# Mutating an antibody Fv against a RelE/ParE family toxin

The target is a type II toxin-antitoxin system RelE/ParE family toxin from Phyllobacteriaceae.

Target sequence: MKLAVIFTDQAIRDLDAIEAFIAVDNPVRAVSYALEIVDACMKLGEMPELGRRRDELGQGRRSFSFRRRQTIIYRSLTDRVTVVRIYSTGRDVLRDDQGDNN

Starting Fv, with the heavy chain (HC) and light chain (LC) each numbered sequentially: VH: QVQLQQSGAELSKPGASVKMSCKASGYSFKYYALHWIKQRPGQGLEWIGYINRLTGDTEYNQNFKDKATLTADKSSSTAYMELSSLTSEDSAVYYCARQDEDVMYWGQGTTLTVSS VL: DIQLTQSPSSLAVSAGDNVTMSCKSSQSLQDDNDKDNLLAWYQQKPGQSPKLLIYWASKRYSGVPDRFTGSGSGTDFTLTISRVQVEDLAIYYCHQYLIRTTFGGGTKLEIK

Predicted complex (target, then binder):
């Protein structure tokens, strides 16, 4: 059974920010990459239990890793999947070096 | 913040069709669904249906499946609703709205008057 | 489809009164996965689009005065307005967003 996939306002802003970040150096790839993330989100409508449960982020929340670069946070509701956030892990990796100069 | 701007008031005759629009601004319009809601004068809110802007998928209230047609231009920020075979019962304010998780955000409404 | 029945259809009260209105659903609005009741209350003042007051049956939306209280679960829900003010003149709608979307018939609040 295929569930509708809905994006929250914040998820849309996250996606726009990812596209804008890539577009600085590669505008064509920015658009194609954003669409690949959207396609991955659409697959969650077909397989809503694909992501790991992450109830610490909110009851019923799940996470799905896209190419180890993005983490898609979503809810599986009765008639829909709602994509709540799309985080970029690459930015977090760059920040890990600030507190520990070894 | 996404804002919804609806097309202006319409005056139509019975038997005609009318097409009204809902344009989103602020964020990428292509990634979210829009609902359409009818409100007759002095009456409550009645859900017409929704359209997924990205996929073009639609779902209709059974009462409106032969009355309303929802479309969207994937390349623009605009969604449309066409009402056919108009009668005086179609005179109402029509809202487009989007559901952001638990919050529904509404356009300003389009007033349709069908006069015989 | 999920039907919502609101009562009363209208009431008129004096400023300062407390009022209670009901919304009943034809089936439970509690989502199986996240356990929240997916019911909202909207206020529609004359000539305006509806505005959100309450979501998850009882959670007040940002900026909404604390005299607005939502309660209930499953199929029975209540909106209470304490110390009603003149600007509360509106129609109040319940809204379910568990399966598609449905609105109640509304409760019209008038201030004497």
């Amino acid at each position: 059974m295929k569930l509708a996939v809905i994006f929250t306002d914040q998820a849309i802003r996250d996606l726009d920010a990812i596209e804008a970040f890539i577009a600085v150096d590669n505008p064509v790839r920015a658009v194609s990459y954003a669409l690949e993330i959207v396609d991955a989100c659409m697959k969650l409508g077909e397989m809503p239990e694909l992501g790991r449960r992450r109830d610490e982020l909110g009851q019923g929340r799940r996470s799905f890793s896209f190419r180890r670069r993005q983490t898609i946070i979503y809810r599986s509701l009765t008639d829909r999947v709602t994509v709540v956030r799309i985080y970029s892990t690459g930015r977090d990796v760059l920040r890990d070096d600030q507190g520990d100069n070894n | 913040q996404v804002q919804l701007q609806q097309s202006g008031a319409e005056l139509s005759k019975p038997g005609a069709s009318v097409k009204m629009s809902c344009k989103a601004s602020g964020y990428s319009f292509k990634y979210y669904a829009l609902h359409w809601i009818k409100q007759r004068p002095g009456q409550g809110l009645e859900w017409i249906g929704y359209i997924n802007r990205l996929t073009g998928d639609t779902e209709y209230n059974q009462n409106f499946k032969d009355k309303a047609t929802l479309t969207a231009d994937k390349s623009s920020s605009t969604a449309y609703m066409e009402l056919s075979s108009l009668t005086s019962e179609d005179s109402a304010v029509y809202y487009c709205a989007r559901q952001d998780e638990d919050v529904m955000y509404w356009g300003q409404g389009t007033t349709l008057t069908v006069s015989s | 489809d999920i039907q919502l029945t609101q009562s009363p259809s209208s009431l008129a009260v004096s400023a300062g009164d407390n009022v209670t209105m009901s919304c009943k659903s034809s089936q439970s609005l509690q989502d199986d996965n996240d356990k929240d009741n997916l019911l909202a209350w909207y206020q529609q003042k004359p000539g305006q689009s509806p505005k959100l007051l309450i979501y998850w049956a009882s959670k007040r939306y940002s900026g909404v005065p604390d005299r607005f209280t939502g309660s209930g679960s499953g199929t029975d829900f209540t909106l209470t307005i304490s110390r009603v003010q003149v600007e509360d003149l509106a129609i109040y709608y319940c809204h379910q967003y568990l399966i598609r979307t449905t609105f109640g018939g509304g409760t019209k609040l008038e201030i004497k």

Every structure here is a model, and every binding outcome is predicted rather than measured.

## Trial 1: HC Y27->W, Y32->F, L54->F and LC D31->R

HC Y27 hydrogen-bonds to target R13, HC Y32 rests on I12, and HC L54 covers V38 and M42. LC D31 touches target L77 and hydrogen-bonds to T78.

This variant is predicted to be less able to bind, so the starting design stays. The model cannot place the binder reliably, leaving no contacts to explain the loss.

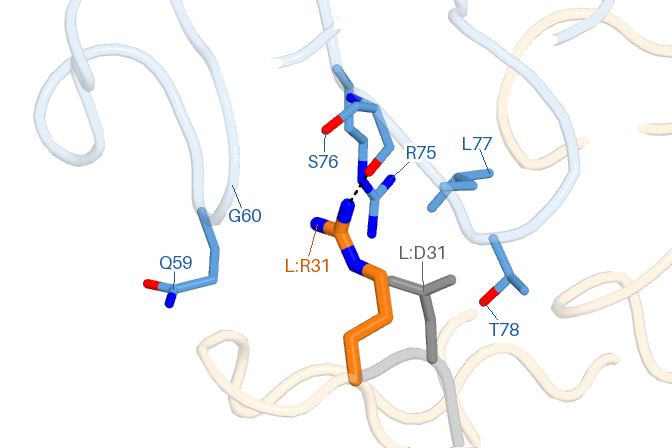
LC D31->R near target R75, L77 and T78, with the old side chain gray, the new one orange and target residues blue. Only one of the repeated predictions is pictured each time, with dashes for its possible hydrogen bonds; the text follows the consensus of the predictions, so the two can differ.

## Trial 2: HC Y31->F and LC D34->T

HC Y31 sits against target F7, I12, L15 and V38. LC D34 forms a salt bridge with target R75 and touches L77.

The predicted effect is stronger binding, and both mutations carry forward. HC F31 contacts I12 and L15, while LC T34 only grazes Q59, R75 and L77. Dropping a hydroxyl may suit that hydrophobic patch, though either mutation could be responsible.

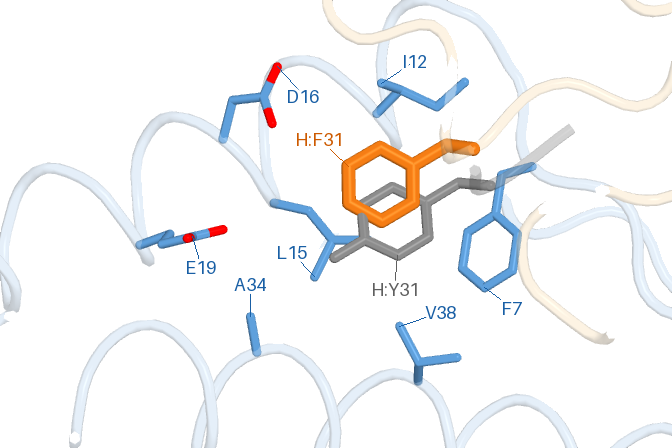
HC Y31->F beside target F7, I12, L15 and V38.

## Trial 3: HC D100->T and LC K35->Y

HC D100 hydrogen-bonds to the backbone of target D9, despite their like charges. LC K35 just brushes target Q59.

The model says this pair weakens the interface, so it is dropped. LC Y35 leans on Q59, but HC T100 loses the hydrogen bond and most contact. That loss may outweigh any relief from repulsion.

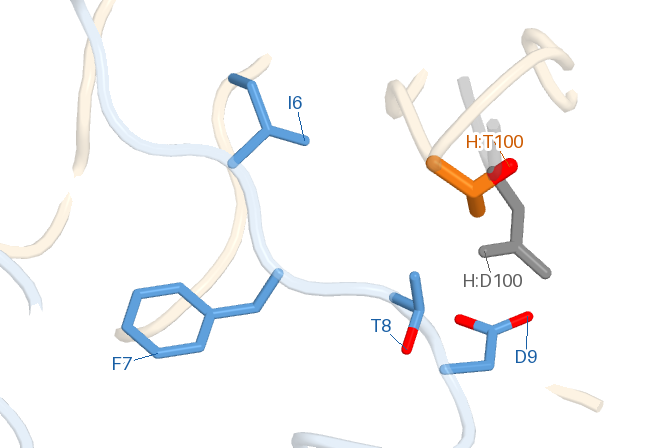
HC D100->T near target I6, F7, T8 and D9.

## Trial 4: HC E101->L and LC K35->N

HC E101 lies against target T8 and pairs with R75. LC K35 has only its light touch on target Q59.

The variant loses predicted affinity and is set aside. HC L101 keeps the T8 contact but cannot form a salt bridge, and LC N35 makes no lasting contact. HC D102 picks up R75, apparently without making up the difference.

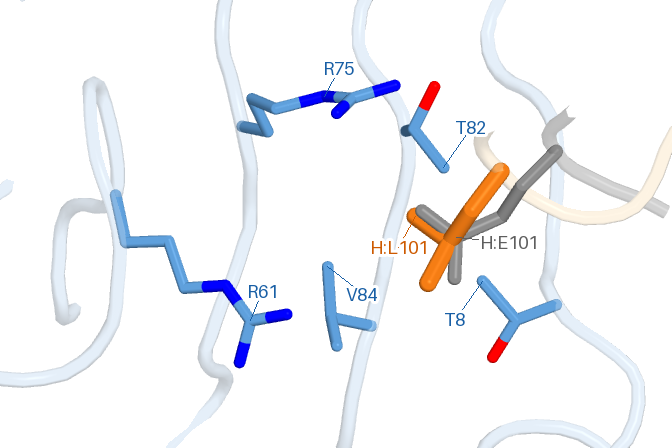
HC E101->L near target T8, R75 and T82.

## Trial 5: HC F31->W and LC N33->F

HC F31 contacts target I12 and L15. LC N33 hydrogen-bonds to the backbone of target G60 and S76.

With these two, predicted binding gets much worse, and neither is kept. No dependable binding arrangement emerges. Tryptophan could be too bulky, and a phenylalanine side chain cannot make those hydrogen bonds, but both explanations are guesses.

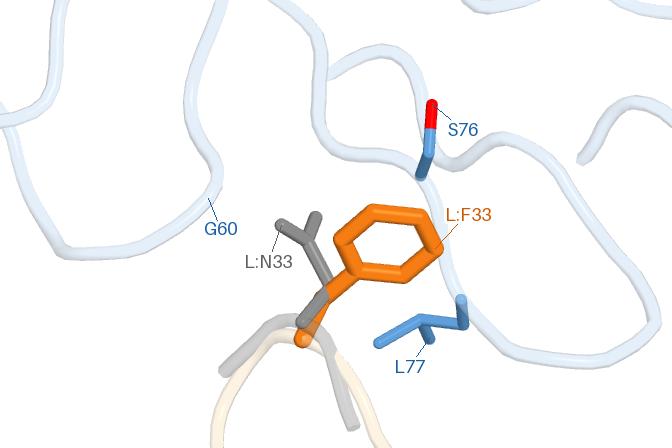
LC N33->F near target G60, S76 and L77.

## Trial 6: HC E101->T

This trial changes only the glutamate that contacts target T8 and R75.

The variant is expected to be far less able to bind, so the glutamate stays. HC T101 hydrogen-bonds to T82 but gives up both original contacts. Together with trial 4, this suggests the position needs both charge and reach: leucine at least keeps T8, while threonine keeps neither partner.

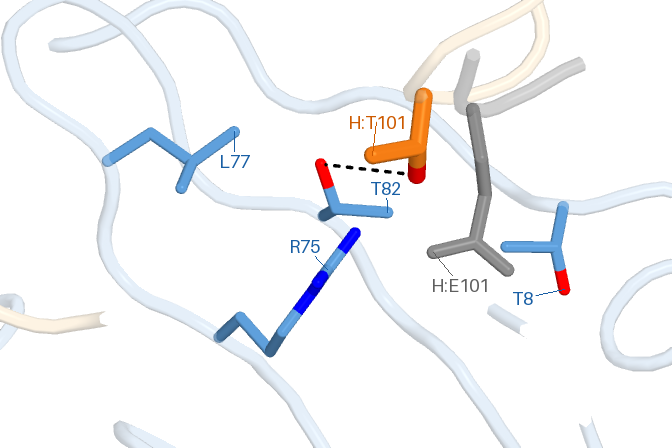
HC E101->T among target T8, R75, L77 and T82.

## Trial 7: HC Y27->I, F31->Y, R98->F and LC L98->Y

HC Y27 now only skims the target helix around I12, HC F31 contacts I12 and L15, and HC R98 pairs with D9. LC L98 touches target T78 and bonds to R80 through its backbone.

The predicted effect is weaker binding, and the set is discarded. HC I27 meets I12 and R13, HC Y31 shifts to L35 and V38, and LC Y98 adds a hydrogen bond to T78. HC F98 puts a nonpolar ring against D9 in place of a salt bridge, one plausible cost.

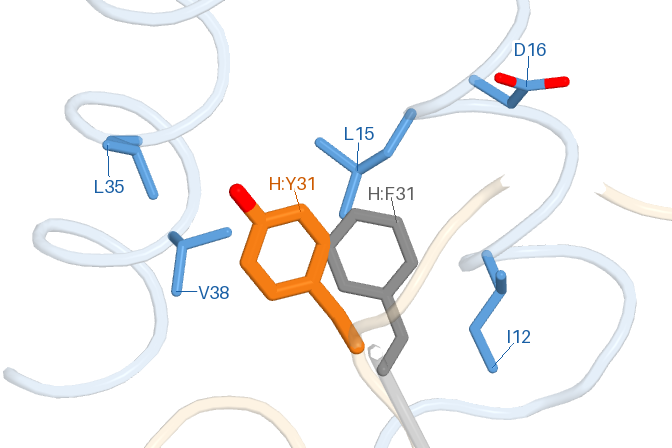
HC F31->Y near target I12, L15, L35 and V38.

## Trial 8: LC D31->N

LC D31 rests on target L77 and hydrogen-bonds to both the side chain and backbone of T78.

The model says the interface weakens, so aspartate stays. LC N31 keeps L77 and the side-chain bond but loses the backbone bond. A carboxylate is probably the better acceptor for that backbone NH.

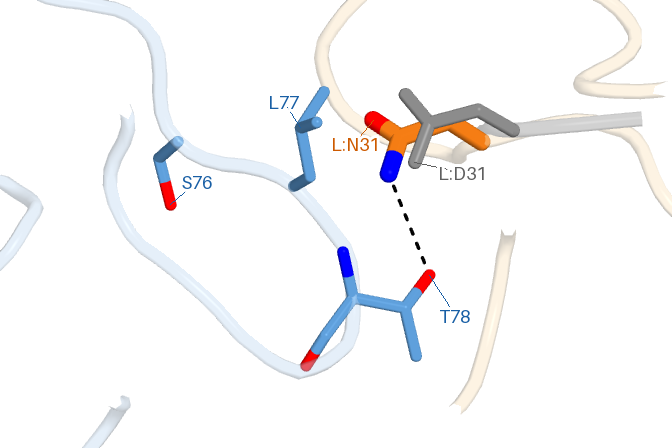
LC D31->N beside target S76, L77 and T78.

## Trial 9: LC D31->N and T34->N

The same mutation of the T78 partner now comes with one at LC T34, which grazes target Q59, R75 and L77.

Predicted affinity falls, and the pair is dropped. LC N34 contacts Q59 and G60, bonding to Q59 through its backbone, but LC N31 no longer hydrogen-bonds to T78 at all. The new contacts seem unable to compensate.

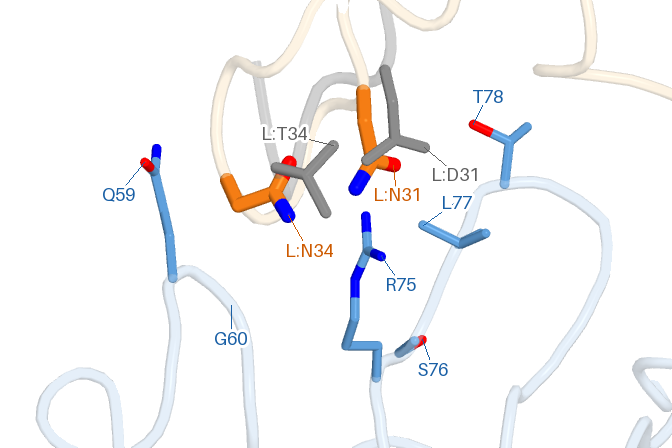
LC D31->N and T34->N near target Q59, G60, L77 and T78.

## Trial 10: HC A33->H

HC A33 only just reaches I6, on a target strand.

Predicted binding stays about where it was, and the best design so far is unchanged. The histidine ring does settle against I6, but the extra contact appears to be worth little alone.

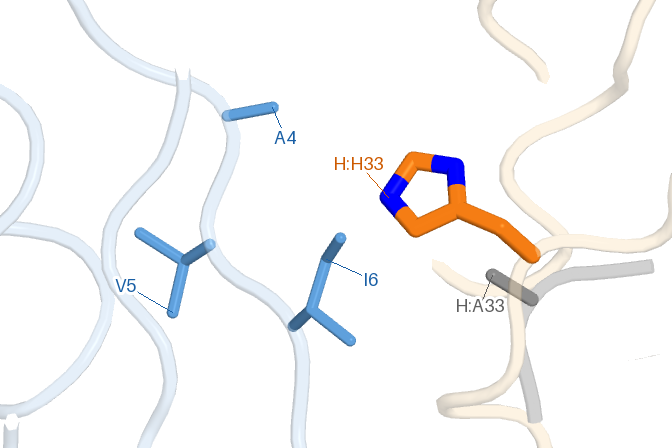
HC A33->H beside target A4, V5 and I6.

## Trial 11: HC S28->R

HC S28 makes glancing contact with target I12 and D16.

This variant is predicted to bind about equally well and is not adopted. HC R28 forms a salt bridge with E19, while LC L98 loses its backbone bond to R80. The two effects may cancel.

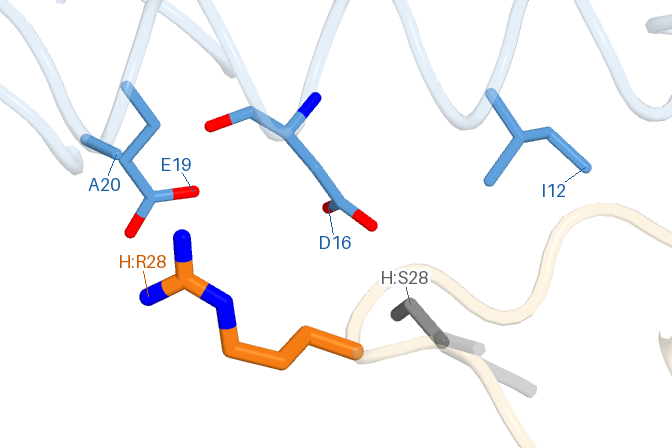
HC S28->R near target I12, D16 and E19.

## Trial 12: HC A33->H and LC Y97->S

HC A33 is the alanine at the edge of target I6. LC Y97 bonds to target R80 through its backbone only.

The expected effect is stronger binding, making this the best design so far. HC H33 contacts I6, LC S97 adds a side-chain hydrogen bond to R80, and HC D102 pairs with R75 and R80. Since histidine alone was neutral, serine probably matters, by itself or in combination, perhaps by making room around R80.

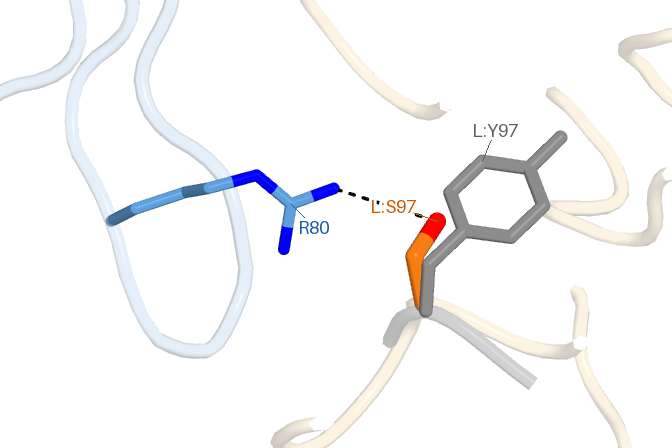
LC Y97->S beside target R80.

## Trial 13: HC S28->R and LC Y61->E, L98->F, R100->G

HC S28 now hydrogen-bonds to target D16. LC Y61 has no stable contact, LC L98 skims target T78 through R80, and LC R100 bonds to D79 through its backbone.

The model says the interface strengthens, and all four carry forward. HC R28 forms salt bridges with D16 and E19, while the LC positions make the same contacts as before. The acidic helix face should suit arginine, but that mutation was neutral in trial 11, so the credit remains unassigned.

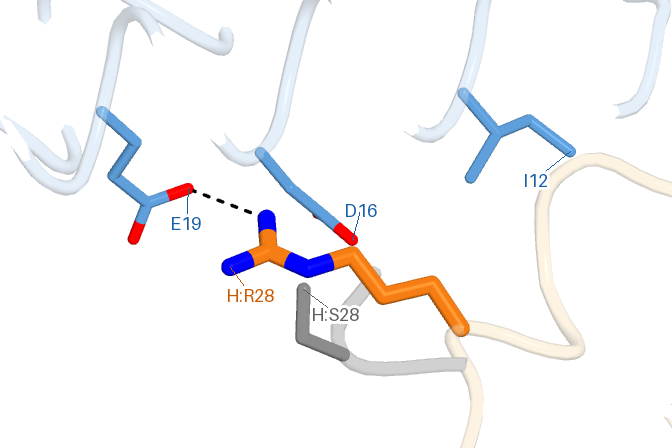
HC S28->R beside target I12, D16 and E19.

## Trial 14: HC R28->T and R98->M

HC R28 pairs with target D16 and E19, and HC R98 with D9.

The variant is predicted to lose affinity, so both arginines stay. HC T28 hardly reaches D16, and HC M98 has no steady partner. Removing positive charge opposite an acidic helix is the likely cause, though the two shares cannot be separated.

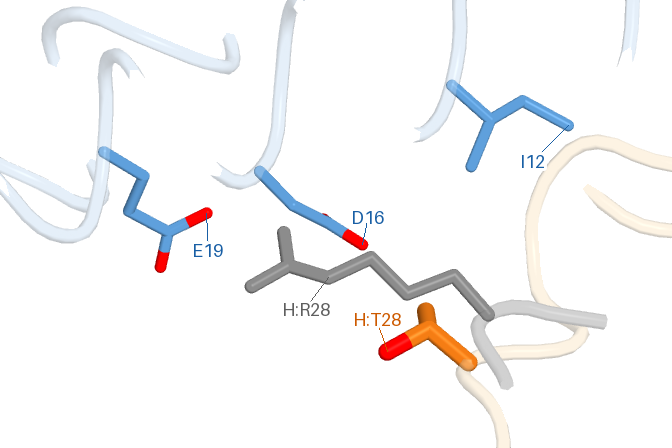
HC R28->T near target I12, D16 and E19.

## Trial 15: HC R53->P

HC R53, in CDR-H2, has no consistent contact with the target.

Predicted binding gets better, and proline is kept. It makes no stable contact either, and HC R28 and D100 lose their bonds to E19 and the D9 backbone, respectively. The contacts do not explain the gain, though a stiffer loop is one possibility.

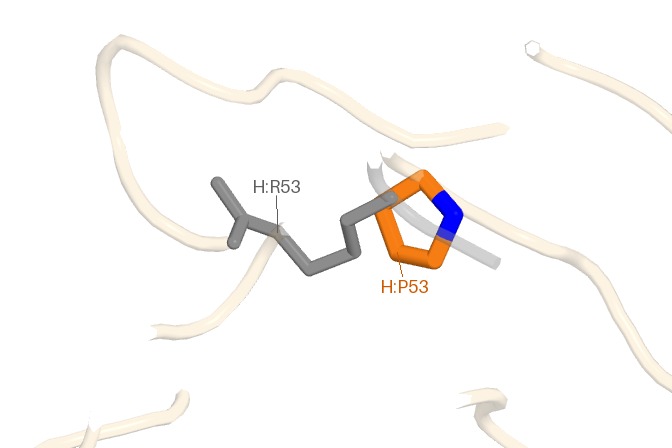
HC R53->P, with no target residue close enough to be drawn.

## Trial 16: HC T55->Q and LC T34->I, L38->K, I99->V

HC T55 grazes target M42. LC T34 rests on target R75, LC L38 lightly touches L77 and R80, and LC I99 contacts T78.

This variant is expected to be much less able to bind and is discarded. HC Q55 settles on M42, and LC I34 and V99 keep their partners. LC K38, however, puts positive charge near R75 and R80, which may repel it. The salt bridges from HC R98 to D9 and HC D102 to R75 also disappear.

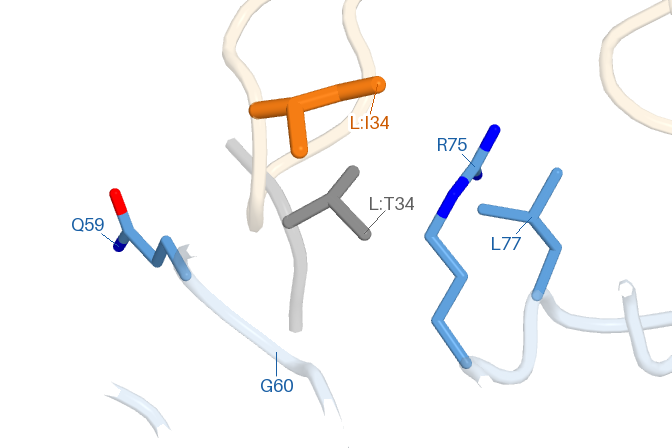
LC T34->I near target Q59, G60, R75 and L77.

## Trial 17: HC Y32->R and LC D31->V, T34->H, D36->E

HC Y32 hydrogen-bonds to target D9 and touches I12. LC D31 holds target L77 and the T78 backbone, LC T34 contacts R75, and LC D36 has no regular partner.

The predicted effect is far weaker binding, so none is kept. HC R32 pairs with D9, LC E36 pairs with R75, and LC H34 bonds to the Q59 and G60 backbone. Meanwhile, HC R98 loses D9, and LC V31 and N33 lack the bonds to T78 and S76. The new interactions seem to displace more useful ones.

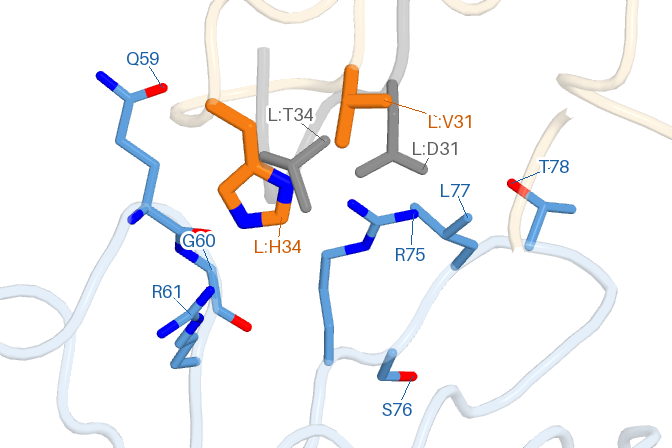
LC T34->H and D31->V near target Q59, G60, R75, L77 and T78.

## Trial 18: HC F31->Y, Y32->F, Y50->R and LC S97->N

HC F31 covers target F7, I12, L15 and V38, HC Y32 contacts D9 and I12, and HC Y50 brushes A4. LC S97 bonds to target R80 through its backbone.

The model says the interface weakens sharply, and the set is dropped. HC Y31 loses L15, HC F32 cannot hydrogen-bond to D9, and HC R50 finds no partner. LC N97 keeps the backbone bond. The misplaced hydroxyls may contribute, but no single mutation can be blamed.

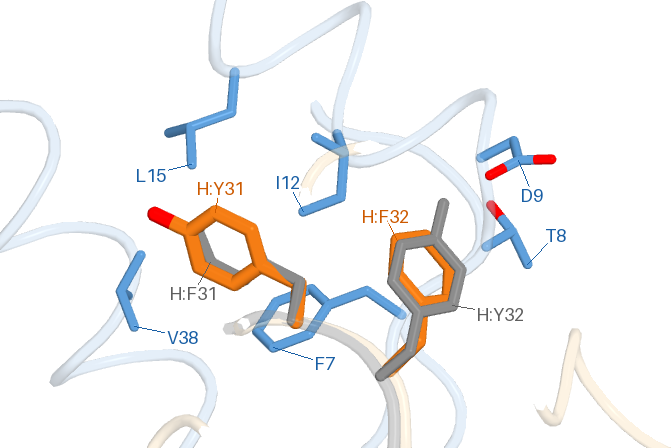
HC F31->Y and Y32->F near target F7, D9, I12, L15 and V38.

## The final design

The overall best comes from trial 15 and is predicted to bind far better than the start, with a confidently modeled interface. It carries HC S28->R, Y31->F, A33->H and R53->P, plus LC D34->T, Y61->E, Y97->S, L98->F and R100->G.

Final sequence: VH: QVQLQQSGAELSKPGASVKMSCKASGYRFKFYHLHWIKQRPGQGLEWIGYINPLTGDTEYNQNFKDKATLTADKSSSTAYMELSSLTSEDSAVYYCARQDEDVMYWGQGTTLTVSS VL: DIQLTQSPSSLAVSAGDNVTMSCKSSQSLQDDNTKDNLLAWYQQKPGQSPKLLIYWASKRESGVPDRFTGSGSGTDFTLTISRVQVEDLAIYYCHQSFIGTTFGGGTKLEIK

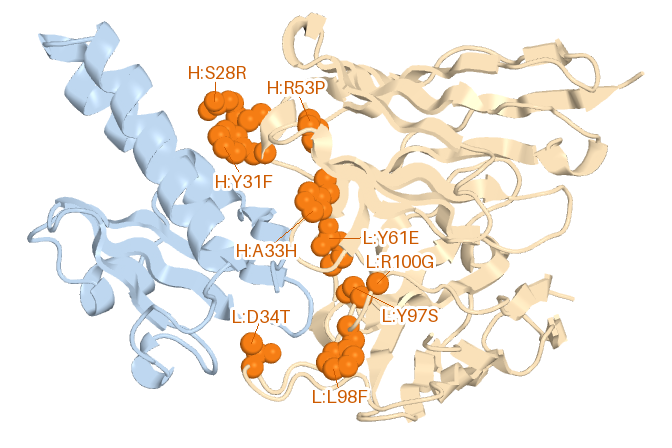
The final complex, with the target pale blue, the binder pale orange and side chains that differ from the start as orange spheres.

## What this target wants

The predictions favor phenylalanine at HC 31 against the target's hydrophobic F7, I12, L15 and V38. Nearby, they favor HC R28 opposite D16, and HC R98 and Y32 around D9, although that evidence comes mostly from combined mutations.

The target's R75 and R80 call for acidic partners, supplied by HC E101 and D102, with a small polar serine at LC 97. Along target S76 to T78, the models favor hydrogen bonds to the backbone from LC N33 and D31. HC E101 and LC D31 have the clearest support, since replacing either alone lowers predicted binding.

The predictions argue against removing those two acids, placing positive charge beside target R75 and R80, or trading established hydrogen bonds and salt bridges for new contacts. Positions that make no steady contact are still worth exploring, as HC P53 suggests.